Recognition of the transcription regulator CooA-1 by a helical minibinder

The target was CooA-1, a carbon monoxide oxidation system transcription regulator from Desulfosporosinus. Its sequence, which may represent one domain of the protein, was: MNLNELRKIPLLRTLSDEQLEILQGNAQERDYKKNKRIFEPDSKDNFIMIVLEGQVRIYLAYPDGKEFTIAFLEQGDIYSSHSKTFAEAREVTKILAINAHAFHFFMLNNPTILISMVKALGDSLGNTLRIIENLAFLDIDKRLARFLLDAAKEKGVVGQEGTFINLGLSVEDIALAVGSSRQTASMLLNRWERDGVIRRNRKTVFLLDMLKLQELGGRTE

The site was a largely hydrophobic surface formed by helices and neighbouring strands, with polar and charged side chains scattered among the nonpolar ones. A 65-residue minibinder lay against it with two helices, and began with this sequence: SRERAMLSAKRDLLLWFMRIAKEMGNEELLDELARMADILIGFMRKRGYDDEADEFARQVAEIRS

All structures and effects described here were computed, and each mutant was judged by how its predicted interface scored, with no laboratory measurement. Every mutation was made in the binder, on the best design up to that point, called the reference.

The first mutation, A5I, enlarged an alanine in helix 1 that rested against target A71. The mutant ranked higher than the starting design and became the reference. I5 itself only grazed target K84, but farther along the helix W16 gained packing and a hydrogen bond with target H104, and I20 reached target L108. The benefit probably came from a change in how the whole helix sat.

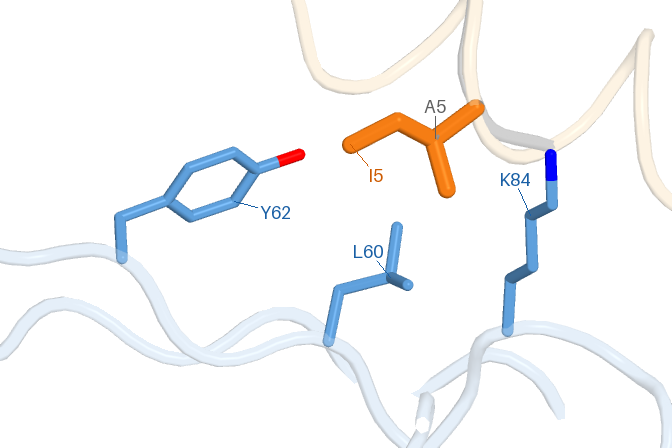
A5I near target L60, Y62 and K84, with the old binder laid onto the new pose, the old side chain gray, the new one orange and target residues blue. Each close-up shows one of several predicted models, with close polar atoms joined by dashes; some don't hold up in repeat predictions, and the text doesn't count them.

L29H placed a polar ring in helix 2, where leucine had touched target L114 and V118. It scored far below the reference. The histidine met target I115 instead, and although binder E32 and M36 picked up target V118, binder F17 lost both of the leucine's partners and W16 lost target M107. Histidine was probably a poor match for this aliphatic patch in both shape and polarity.

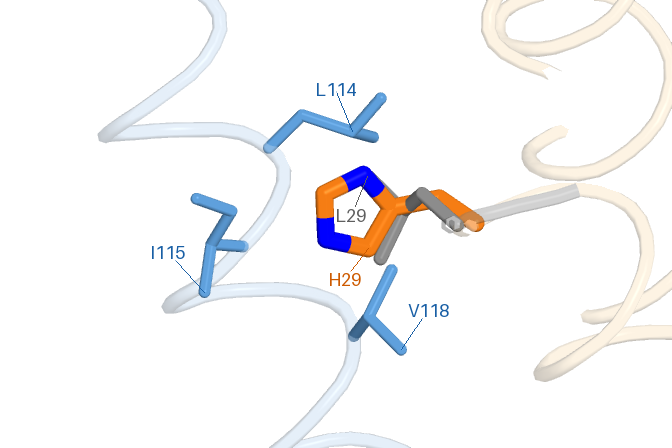
L29H with target L114, I115 and V118.

M24A shortened a helix 1 methionine that lay against target P111 and L114. The change was predicted to strengthen binding and was carried forward. A24 made only glancing contact with target L108, while binder L29 gained target I115 and F17 lost target L114. Removing the long side chain may have let helix 2 settle more comfortably on the hydrophobic patch.

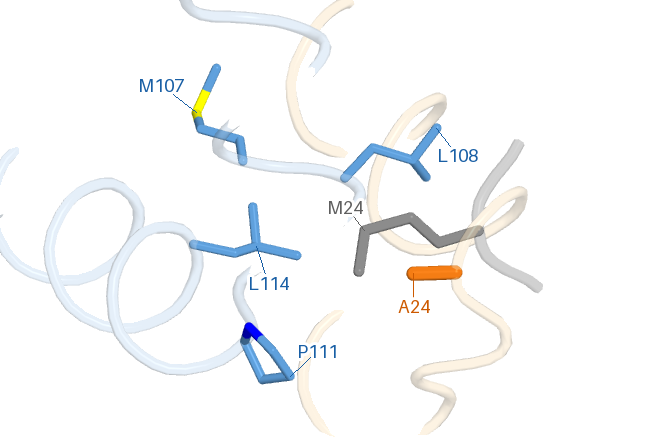
M24A with target M107, L108, P111 and L114.

In the A5I/M24A reference, A21M lengthened a helix 1 alanine that just brushed target L114. This mutant ranked far lower. The methionine did pack against L114, but binder W16 lost its packing and hydrogen bond with target H104, which bonded to binder E23 instead. The added bulk seemed to displace the helix at the tryptophan's expense.

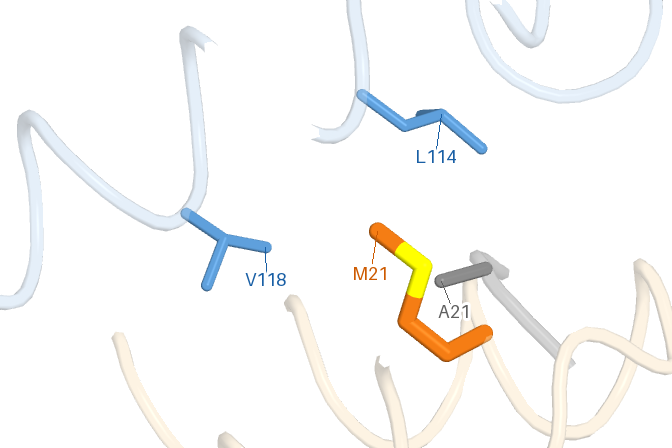
A21M beside target L114 and V118.

M6S put a small hydroxyl side chain in place of the helix 1 methionine that spanned target L60, T128 and I132. It was predicted to weaken binding greatly. The binder could no longer be placed with confidence, so no new contacts could be assigned. Serine was presumably too short and polar to bridge the target's strand and helix as methionine had.

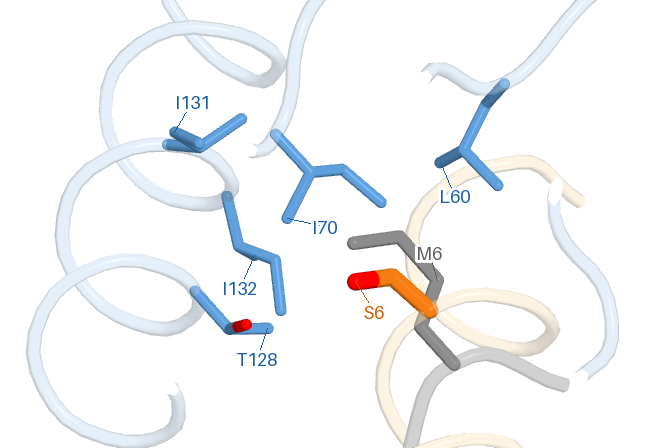
M6S with target L60, I70, T128, I131 and I132.

L40I exchanged a helix 2 leucine, in contact with target L125, for its isomer. The mutant scored far below the reference. Isoleucine still touched L125, but the salt bridge from binder K46 to target E133 disappeared, and binder M6 traded target L60 for F68. Branching closer to the backbone may have shifted the binder, even though hydrophobicity was conserved.

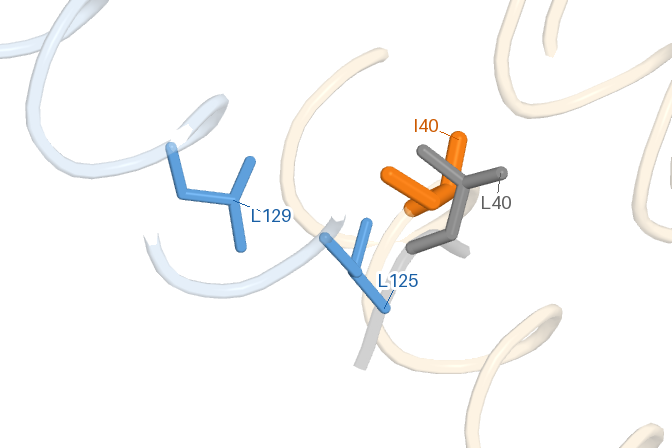
L40I beside target L125 and L129.

E3L removed the charge from a glutamate that leaned on target I132 near the start of helix 1. Predicted binding was sharply diminished. Leucine kept the contact with I132, and the only loss was the packing of binder K10 against target S124. These contacts did not explain so large an effect.

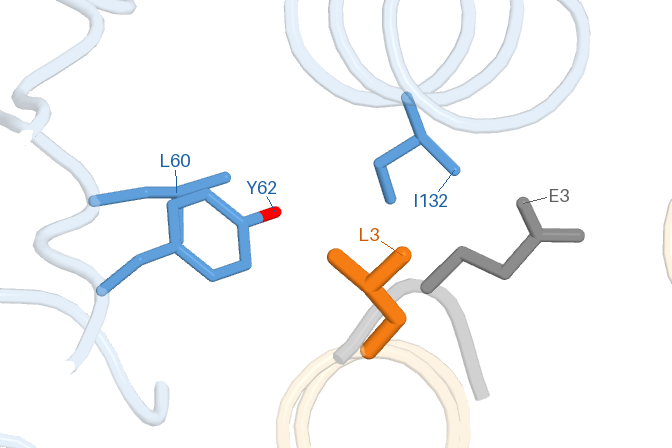
E3L with target L60, Y62 and I132.

I5G stripped the side chain from position 5, which by then rested against target K84. The mutant ranked lower, and glycine held no lasting contact with the target. Together with the earlier gain from alanine to isoleucine, this suggested that some bulk here helped seat the helix. Glycine's flexibility may also have loosened it.

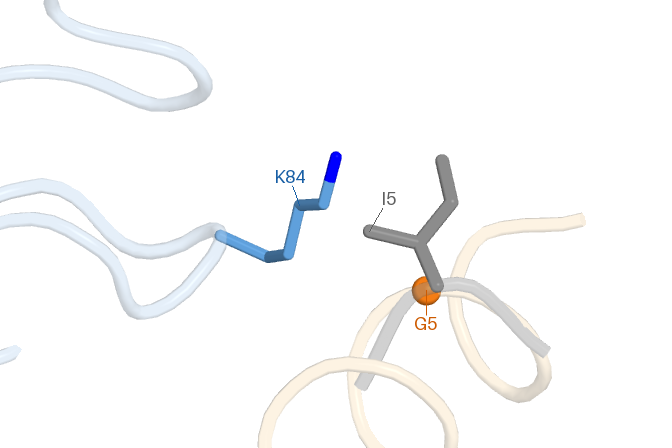
I5G beside target K84.

L29Y introduced a large aromatic ring where the helix 2 leucine now touched target L114, I115 and V118. It was predicted to weaken binding substantially. Tyrosine retained L114 and I115 but missed V118, while binder L14 lost target L121 and W16 lost its hydrogen bond to target H104. As with histidine, a flat ring bearing a polar group seemed to fit poorly and disturb the neighbouring helix.

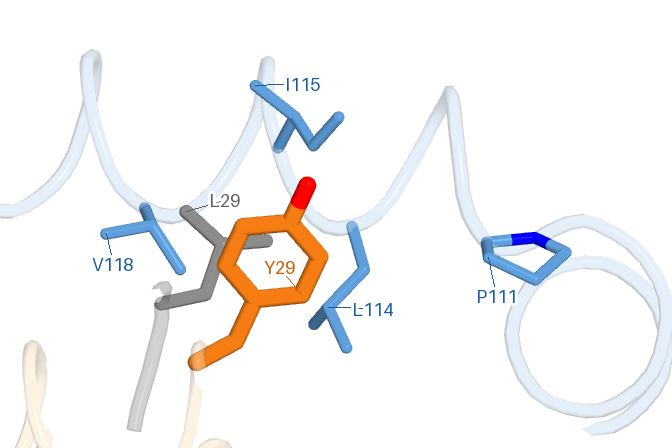
L29Y with target P111, L114, I115 and V118.

W16Y altered the helix 1 tryptophan that lay against target I48, H104 and M107 and formed a hydrogen bond with H104. This mutant scored below the reference. Tyrosine kept only M107, probably because its smaller ring and differently placed donor could not reproduce the reach of the indole.

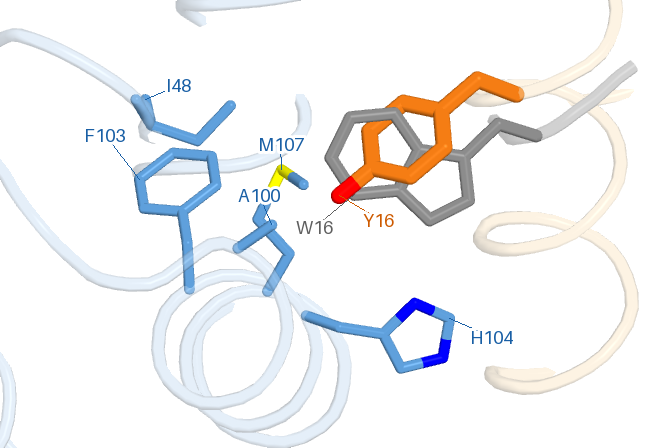
W16Y with target I48, A100, F103, H104 and M107.

R47Y replaced a helix 2 arginine that only skimmed target I132 and A136. It was predicted to boost binding, and the reference became A5I/M24A/R47Y. The tyrosine lay against target E133 and F137 and made a hydrogen bond to E133. Elsewhere, binder R2 and M6 gained target F68, M6 left target L60, and M36 reached target L121. A ring with a hydroxyl likely suited a spot that offered an aromatic partner beside a carboxylate.

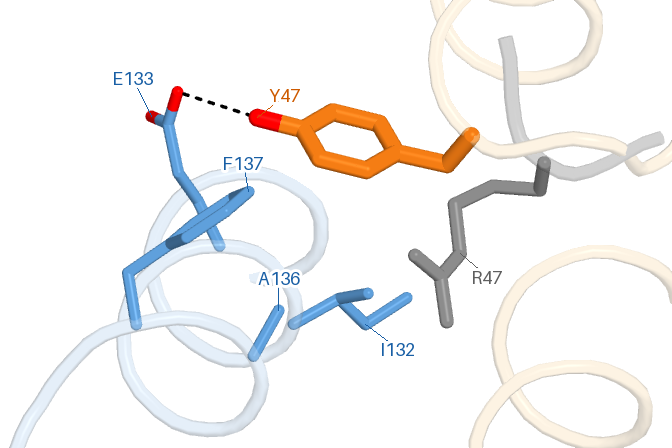
R47Y with target I132, E133, A136 and F137.

S8Q extended a helix 1 serine that scarcely reached target K84. The mutant ranked lower than the new reference. Glutamine engaged K84 no better, and while binder M6 gained target T128, M36 lost target L121. The longer side chain apparently nudged the binder without finding a partner of its own.

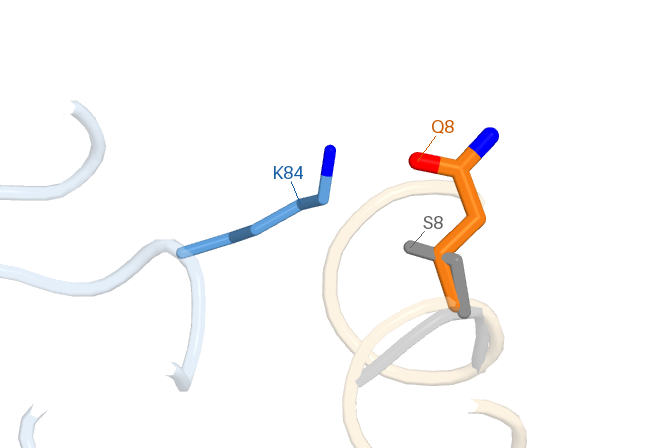
S8Q beside target K84.

I20Y changed a helix 1 isoleucine nestled among target H104, M107, L108 and L114. It scored far below the reference, and the prediction yielded no reliable arrangement of the complex. A position so closely surrounded probably had no room for a long, rigid ring.

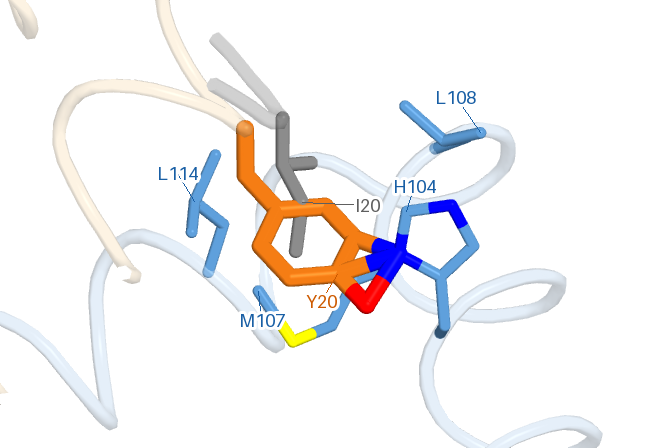
I20Y with target H104, M107, L108 and L114.

S8W put an indole in place of the serine at the fringe of target K84. The mutation was predicted to diminish binding. Tryptophan found no stable partner on the target, and again binder M6 gained target T128 as M36 lost target L121. That two such different side chains caused the same shift pointed to size as the likely problem.

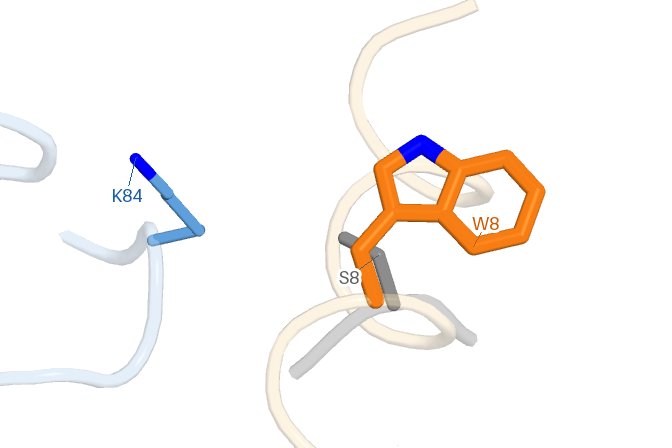
S8W beside target K84.

W16L substituted an aliphatic side chain for the tryptophan that engaged target I48, H104 and M107. This mutant ranked far lower. Leucine touched target F103 instead, as did binder F17 and I20, while F17 lost target M107 and M36 lost target L121. The order of tryptophan, then tyrosine, then leucine suggested that the position needed a broad aromatic face, ideally with a donor able to reach target H104.

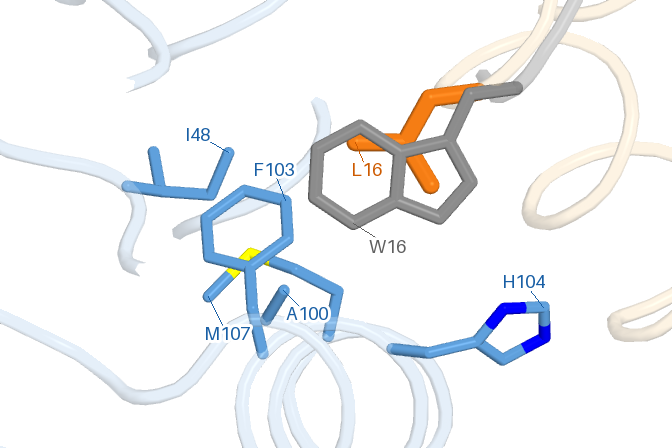
W16L with target I48, A100, F103, H104 and M107.

The best design was A5I/M24A/R47Y, which ranked far higher than the start and had a confidently predicted interface. Its sequence was: SRERIMLSAKRDLLLWFMRIAKEAGNEELLDELARMADILIGFMRKYGYDDEADEFARQVAEIRS

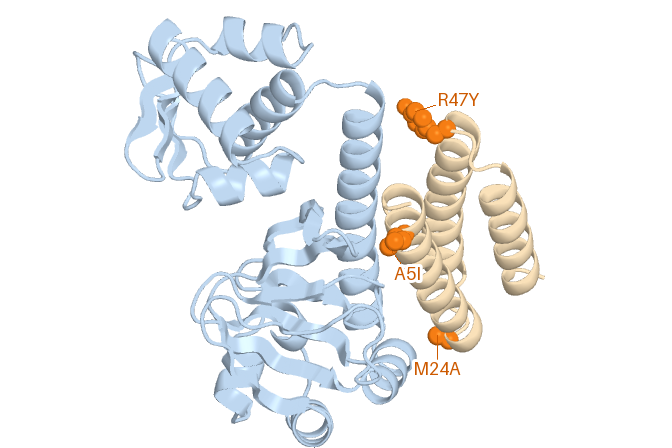
The final complex, with the target pale blue, the binder pale orange and the side chains of A5I/M24A/R47Y as orange spheres.

The predictions favored a binder that covered the target's helices with closely fitted hydrophobic side chains. On binder helix 1, this meant a long nonpolar M6 against target F68, I70 and I132, the indole of W16 at target H104, and a compact I20 beside target M107 and L108. On helix 2, it meant leucines at 29 and 40, facing target L114, I115 and V118 and target L125 respectively. Binder L7, L13, L14, F17, L33, M36 and F43 filled out this surface but were not varied. The favored polar contacts joined binder K10 to target S124, W16 to target H104, and both K46 and Y47 to target E133, with the tyrosine ring also meeting target F137.

Around this core, the predictions preferred isoleucine at binder position 5, glutamate at 3, and small residues at 8, 21 and 24. They disfavored polar rings at 20 and 29, the smaller side chains tried at 5, 6 and 16, and branching near the backbone at 40. A new local contact was not enough to improve predicted binding when it came with the loss of established ones, such as the hold of binder W16 on target H104.